# Designing a minibinder against a Cellvibrionales inosine monophosphate dehydrogenase

Our target was a protein from Cellvibrionales bacteria, annotated as an inosine monophosphate dehydrogenase; the sequence may represent just one domain. The site spanned helices, strands and loops, with a mixture of hydrophobic, polar and charged side chains.

The target: MLGSVDIKDHMAKNPVTISPDAPLSDAVSSILRHKISGLCVVDNNKKLLGVLSELDCLKGFMAATYNSASIGNVSDYMTTEVDVVDVHENIINVANDMMSKSQRRRPVIQDGKLIGQISCRQLLYAVEEFSSNASYA

The starting minibinder, 66 residues long: MKKPKFSKREIALFIRFVKYVKKNLDRDDPYSDYSEEELKKALKDLLKILKSYEDFGDFFDFDDED

Here is the predicted structure of the unmutated complex.
Amino acid sequence: MLGSVDIKDHMAKNPVTISPDAPLSDAVSSILRHKISGLCVVDNNKKLLGVLSELDCLKGFMAATYNSASIGNVSDYMTTEVDVVDVHENIINVANDMMSKSQRRRPVIQDGKLIGQISCRQLLYAVEEFSSNASYA
Amino acid sequence: MKKPKFSKREIALFIRFVKYVKKNLDRDDPYSDYSEEELKKALKDLLKILKSYEDFGDFFDFDDED
Repeated sequence: MLGSVDIKDHMAKNPVTISPDAPLSDAVSSILRHKISGLCVVDNNKKLLGVLSELDCLKGFMAATYNSASIGNVSDYMTTEVDVVDVHENIINVANDMMSKSQRRRPVIQDGKLIGQISCRQLLYAVEEFSSNASYA
Repeated sequence: MKKPKFSKREIALFIRFVKYVKKNLDRDDPYSDYSEEELKKALKDLLKILKSYEDFGDFFDFDDED
């Protein structure tokens, strides 16, 4: 059973998430603690509401600093139009689509719920693993 | 420009975050919804604003070429 092409076998199953109502500072702290570049924004039912990137956080800091205002919430800055992966998609199709759009990661969705995240790095590892197993012969 | 209304804890967090973003500009793009150029521009603009506030002063003395 070497070299699976199922998204579930390669995705990160515990993506770092945050509530839309959380302060932006909590999102920044999470990014730093987990050493990541963005977060999936979910409601209490794990429905994906958006993503929040480093750029979104920088824009929030700029707005607060420039206007001498308090920092807003995640929902004030998150991106709501998000390309996702359905869990049943083939990993090769996902890799091709992500490369064509220069995307480095996507949330993985099953029945409208966030269940994971797939990255170009994980796709690369899957391809390397498949190639190594194929060369056994 | 007016002083930002951040606690000292928030200021320290912002400094760490800005340094983190700069350190990682060239390794991986964040989500591909925006270009690396946009991220670099936003970072540069934020640093310029923050350098005008004495509370952030020398924390961003990390670039000797521009």

Every structure and binding outcome here was computed, not measured in a laboratory. A script chose the substitutions, and each design was built from the best design so far and compared with it.

## 1. K2E

With K2E, in the binder's opening loop, the complex was predicted to form about as readily as before. The charge was reversed, but neither this design nor the starting one could be placed reliably on the target, so we had no contacts to compare. The starting design stayed.

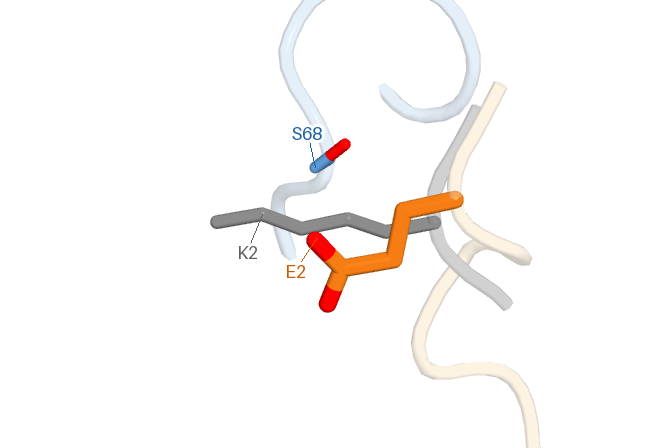
K2E with target Ser68, showing the old side chain in gray, the new one in orange and the target in blue. These views use one predicted model apiece and draw its polar contacts as dashes; the text counts only contacts that most of the models share.

## 2. D45E and K51R

Next came D45E and K51R, in the binder's second helix. The predicted change in binding: essentially none. This design did have a defined placement, with Glu45 against target Met62 and Arg51 finding no lasting partner. Both substitutions preserved charge, and neither was carried forward.

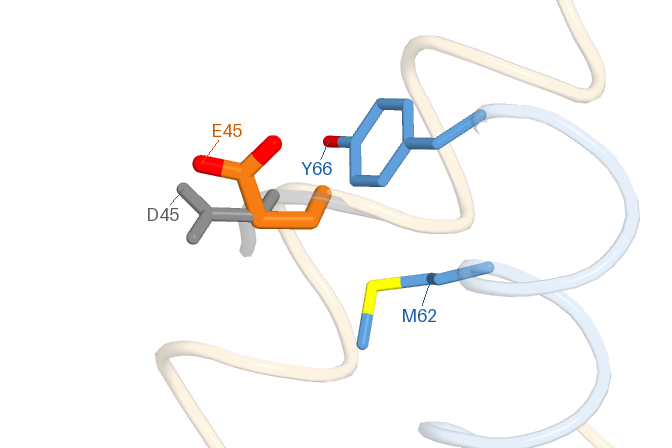
D45E with target Met62 and Tyr66.

## 3. L13E and F17R

With L13E and F17R, the binder was expected to hold the target less avidly, and the pair was discarded. Two hydrophobic residues in its first helix had become charged. Charges are costly to bury, which may have mattered, but there was no dependable model of the complex to check.

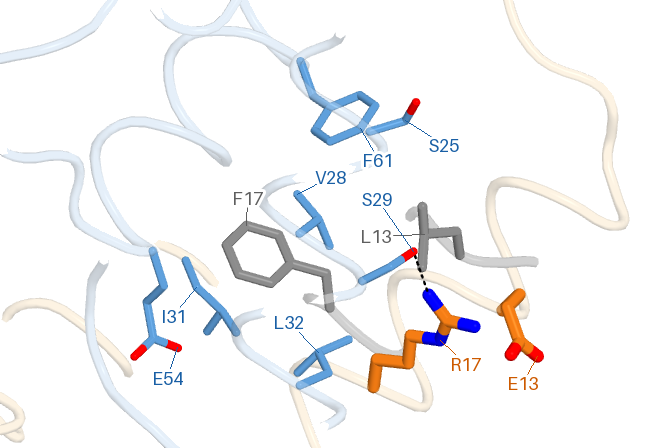
L13E and F17R with target Ser25, Val28, Ser29, Ile31, Leu32, Glu54 and Phe61.

## 4. R16M and Y20P

The variant with R16M and Y20P was one to drop, with weaker predicted binding. Its placement remained uncertain. Proline lacks the backbone hydrogen that a helix uses for bonding, so Pro20 may have disturbed the binder's first helix, though Met16 could also have contributed.

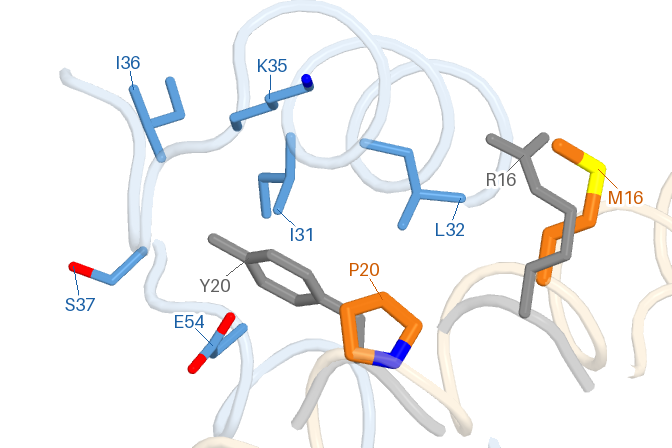
R16M and Y20P with target Ile31, Leu32, Lys35, Ile36, Ser37 and Glu54.

## 5. F6L and S32H

For F6L and S32H, both in binder loops, the computed verdict was no appreciable effect. The model did settle on a placement, in which Leu6 lay against the hydrophobic Phe61 and Ile71 of the target and His32 made no consistent contact. Plausible packing alone was no sign of a gain, and the starting design remained.

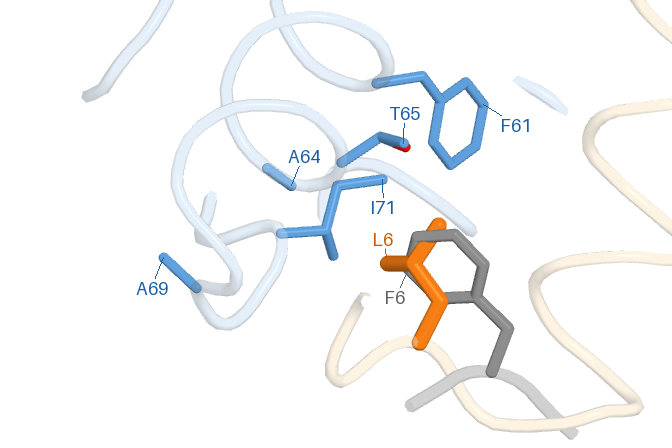
F6L with target Phe61, Ala64, Thr65, Ala69 and Ile71.

## 6. Y34I and L39M

The predicted affinity with Y34I and L39M trailed that of the best design so far. The binder's central loop lost an aromatic ring and its hydroxyl, while the second helix gained a more flexible side chain. No trustworthy contacts were available to explain the decline, and neither change was kept.

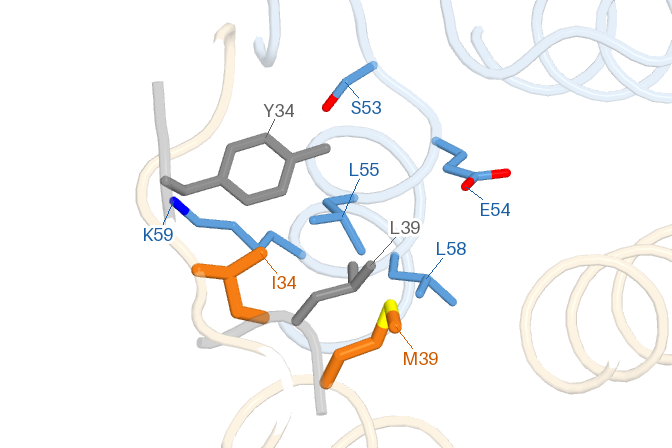
Y34I and L39M with target Ser53, Glu54, Leu55, Leu58 and Lys59.

## 7. M1W and L13N

When the binder took on M1W and L13N, the complex was predicted to form less readily, so both were set aside. Asparagine is a poorer helix former than leucine, which offered one possible reason. With the placement unresolved and a bulky tryptophan added at the chain's start, the cause stayed open.

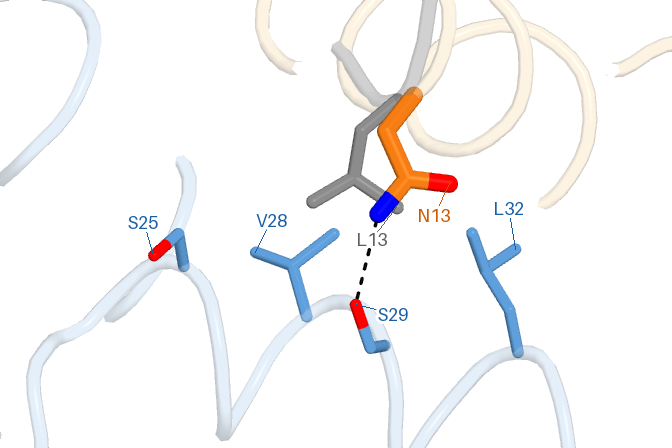
L13N with target Ser25, Val28, Ser29 and Leu32.

## 8. E38A and I49V

Then came E38A and I49V. The direction of predicted binding: roughly level. Removing a charge and shortening a hydrophobic side chain in the second helix left the binder without a clear position on the target, and we stayed with the starting design.

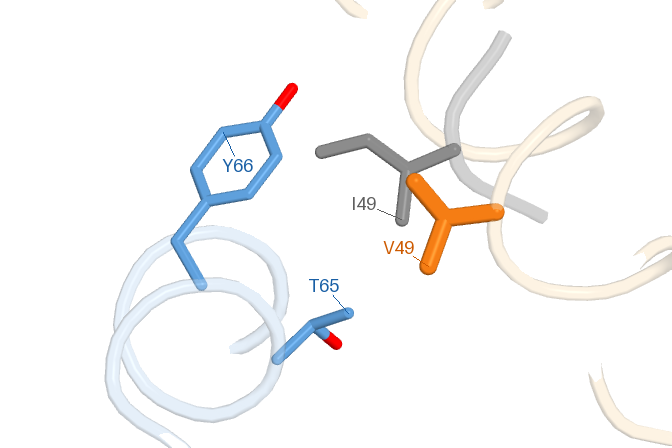
I49V with target Thr65 and Tyr66.

## 9. F14L and E38I

With F14L and E38I, the binder was modelled as binding less avidly. Its first helix lost an aromatic ring, and its second exchanged a charge for a branched hydrophobic group. The complex was too uncertain to tell us which mattered, and both were left behind.

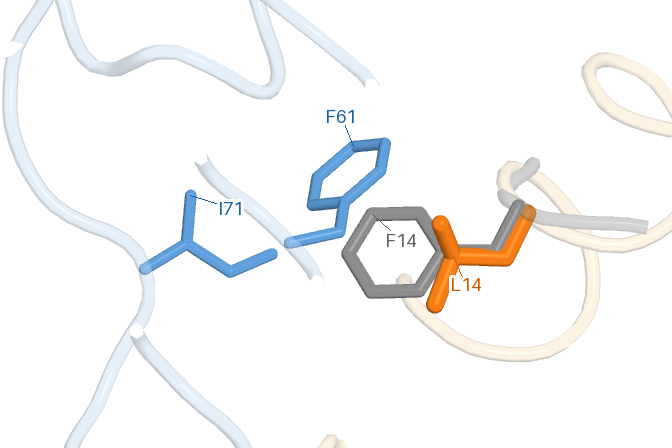
F14L with target Phe61 and Ile71.

## 10. Y31L

The Y31L variant was a keeper, predicted to bind far better. The binder now had a well-defined placement, with Leu31 of its central loop nestled against Leu39, Val51 and Arg105 on the target's strands.

Why might leucine have suited this spot? Those target residues offered hydrocarbon surfaces, including the stem of the arginine, and a compact aliphatic group may have fitted them better than tyrosine's ring and hydroxyl. That was an inference, since we had no reliable view of Tyr31, but the gain belonged to this substitution alone. This became the best design so far.

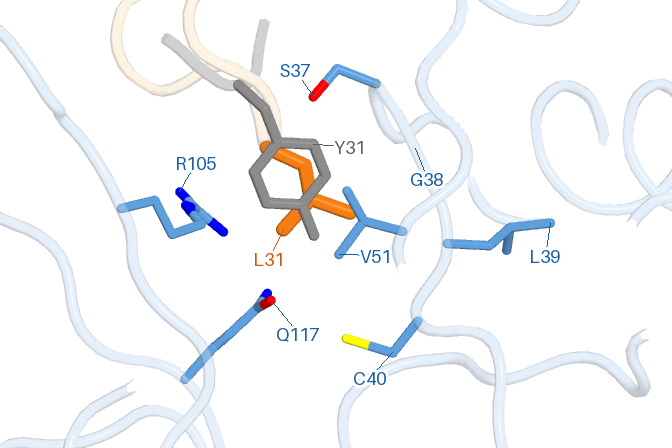
Y31L with target Ser37, Gly38, Leu39, Cys40, Val51, Arg105 and Gln117.

## 11. F6Y and L46V

For F6Y with L46V, the prediction was favorable, and both were carried forward. Binder Phe6 had rested against target Phe61, Ala64, Thr65 and Ile71. Tyr6 retained the packing with Phe61 and Ile71 and added hydrogen bonds to the backbone and side chain of Thr65. In the second helix, Val46 met target Leu58, Phe61 and Met62, just as leucine had.

Elsewhere, the backbone of binder Lys2 gained a hydrogen bond to target Ser68, binder Asp45 reached target Met62, and binder Phe14 took over from Glu10 against target Ile71. The new hydroxyl was an appealing explanation, but this design could not separate the two substitutions.

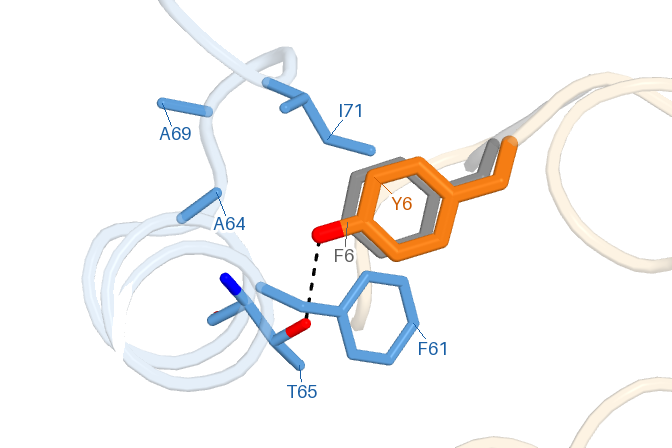
F6Y with target Phe61, Ala64, Thr65, Ala69 and Ile71.

## 12. P30Q and S32G

The computed affinity with P30Q and S32G exceeded that of the best design so far, and both were adopted. In the binder's central loop, Gln30 leaned on target Arg104 as proline had, and Gly32, like serine, only grazed target Ser53.

The contacts did not explain the gain. Binder Arg27 lost its salt bridge to target Glu54, binder Asp28 lost a backbone hydrogen bond to target Arg104, and binder Asp33 approached the similarly charged target Asp83. Perhaps greater backbone freedom on either side of Leu31 let the loop sit more comfortably.

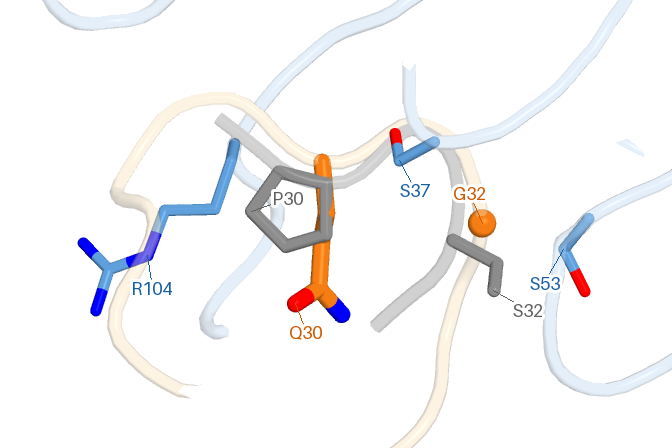
P30Q and S32G with target Ser37, Ser53 and Arg104.

## 13. M1S

After M1S, the complex was expected to form about as readily, and the change was not kept. The binder's Met1 had merely brushed target Ser68, and serine found no stable partner, suggesting that this terminal side chain contributed little.

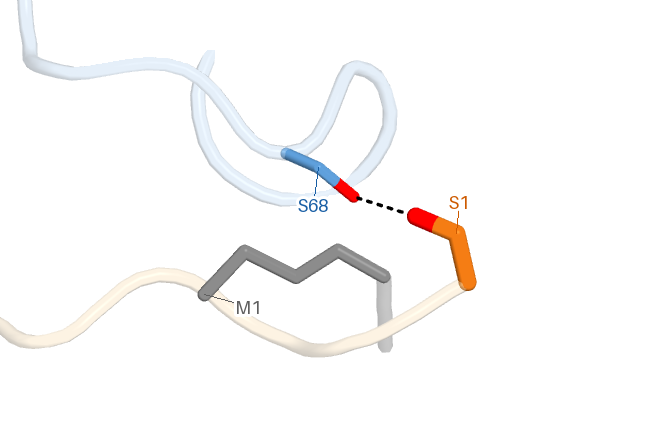
M1S with target Ser68.

## 14. L39P

Next was L39P. The direction of predicted binding: downward. Leu39, in the binder's second helix, had pressed against target Glu54 and Leu55, whereas proline only skimmed Leu55 and Leu58. Binder Glu38 picked up contact with target Leu55, but binder Tyr34 lost its packing and hydrogen bond with target Glu54. Proline probably unsettled both the helix and the neighboring loop, and leucine stayed.

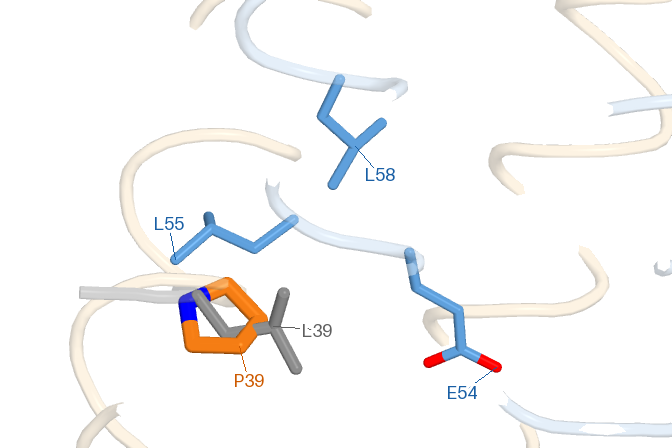
L39P with target Glu54, Leu55 and Leu58.

## 15. F17L

With F17L, the binder was predicted to hold the target much as before. From the first helix, Phe17 had reached target Val28, Ile31, Leu32, Glu54, Cys57 and Leu58. Leucine kept only Val28 and Leu58, while binder Tyr20 gained contact with target Ile36. A smaller hydrophobic residue apparently sufficed, but without an advantage it was not adopted.

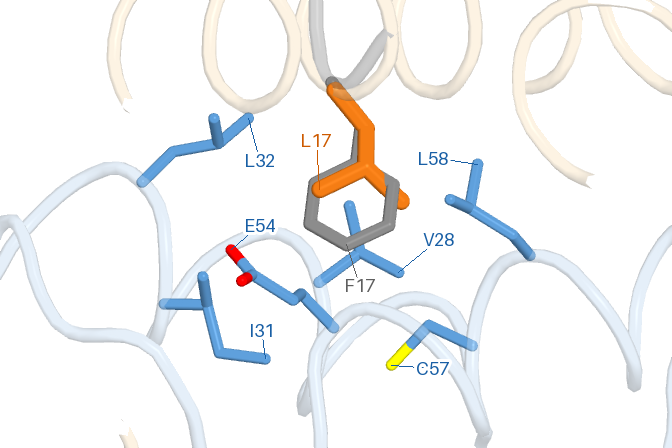
F17L with target Val28, Ile31, Leu32, Glu54, Cys57 and Leu58.

## 16. L13Q and E38Q

The variant with L13Q and E38Q brought no real gain or loss in predicted binding, and was not retained. Binder Gln13 preserved leucine's packing against target Ser25 and Val28, adding hydrogen bonds to the Ser25 backbone and to Ser29. Binder position 38 stayed at the fringe of target Leu55, and binder Phe14 lost contact with target Ile71. The new bonds may only have repaid that loss and the cost of taking polar groups out of water.

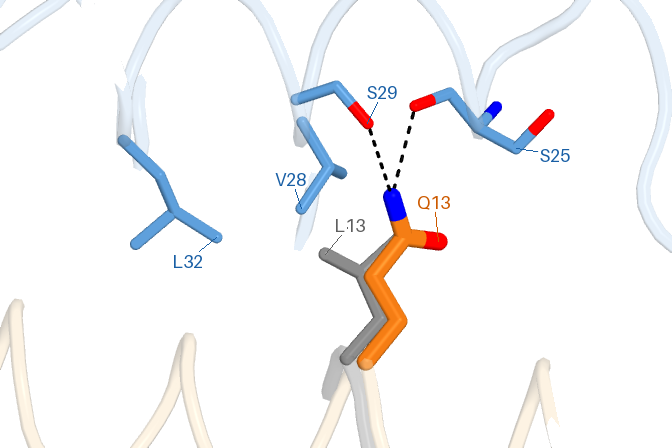
L13Q with target Ser25, Val28, Ser29 and Leu32.

## 17. Y6M

For Y6M, the modelled effect was unfavorable. Methionine still lay against target Phe61 and Ile71, but the hydrogen bonds to Thr65 vanished, and binder Lys2 and Pro4 both lost their hold on target Ser68. This single substitution suggested that tyrosine secured the opening loop in a way that hydrophobic contact alone did not. Tyr6 remained.

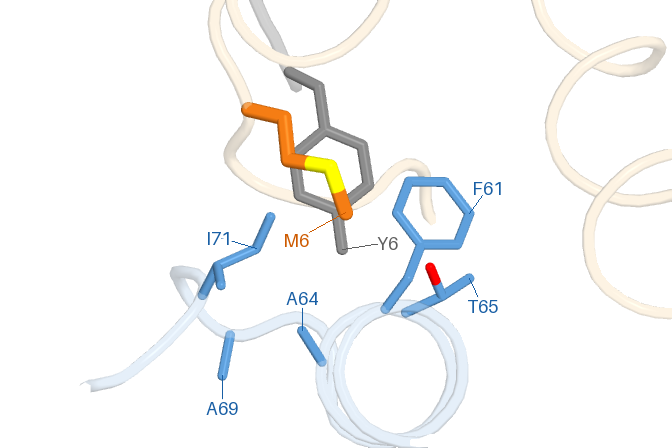
Y6M with target Phe61, Ala64, Thr65, Ala69 and Ile71.

## 18. Y34A and V46M

The predicted affinity with Y34A and V46M fell short of that of the best design so far, and the pair was rejected. Binder Tyr34 had covered target Ser53, Glu54 and Leu55 and hydrogen-bonded to Glu54. Alanine kept only Leu55, though its backbone bonded to target Arg104. Binder Met46 met the same target residues as valine.

Binder Arg27 also parted from target Ser37, and binder Asp33 lost its bond to target Gln103 while escaping target Asp83. Binder Tyr6 gained a hydrogen bond to the backbone of target Ala69. Losing the ring at 34 was a plausible cause of the decline, but crowding by methionine could not be excluded.

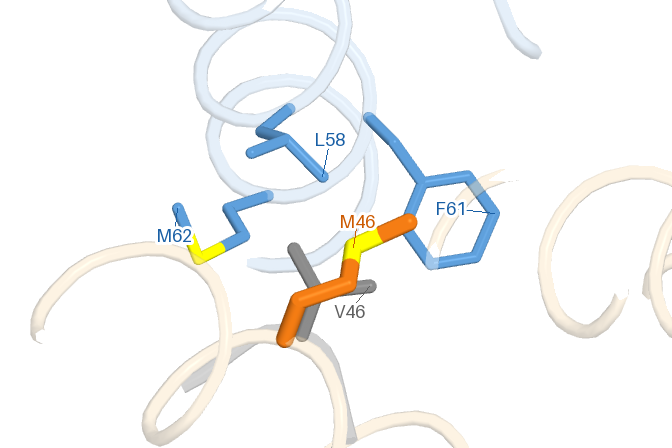
V46M with target Leu58, Phe61 and Met62.

## What the target wanted from a binder

The best design overall was design 12, carrying F6Y, P30Q, Y31L, S32G and L46V. It was predicted to bind far better than the start, through a confidently modelled interface.

Its sequence: MKKPKYSKREIALFIRFVKYVKKNLDRDDQLGDYSEEELKKALKDVLKILKSYEDFGDFFDFDDED

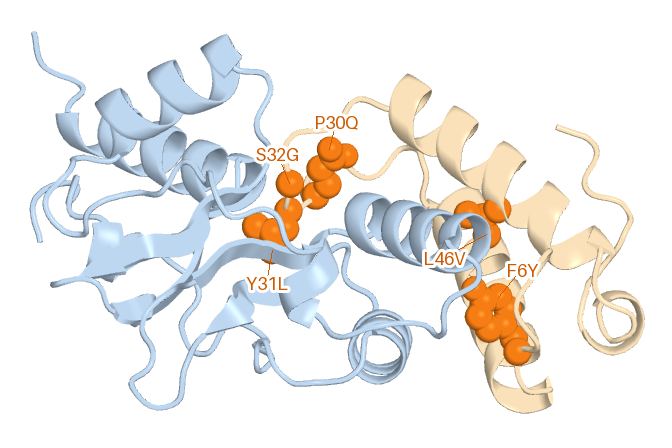
The final complex, with the target in pale blue, the binder in pale orange and side chains that differ from the start as orange spheres.

So what did the predictions favor? Most clearly, they favored leucine at binder position 31, against the target's strands, and tyrosine at 6, combining hydrophobic packing with hydrogen bonds to target Thr65. In the central loop, Gln30 and Gly32 were favored as a pair. Around them, binder Asp28 and Asp29 formed salt bridges to target Arg121 and Arg105, respectively, although neither was varied, and binder Tyr34 offered its ring and hydroxyl to target Glu54.

The binder's helices supplied a largely hydrophobic face. Positions 13, 14, 17 and 20 covered the region around target Val28 and Leu32, with leucine tolerated at 17 and glutamine at 13 (alongside E38Q). Binder Leu39 met target Glu54 and Leu55, while Ala42, Leu43, Val46, Ile49 and Leu50 lined the patch around target Leu58, Phe61 and Met62.

The predictions argued against proline in the helices and against giving up Tyr6. More tentatively, because the substitutions came in pairs, they disfavored charges at binder positions 13 and 17, asparagine at 13, and removing the rings at 14 and 34. Extra contacts alone did not guarantee stronger predicted binding.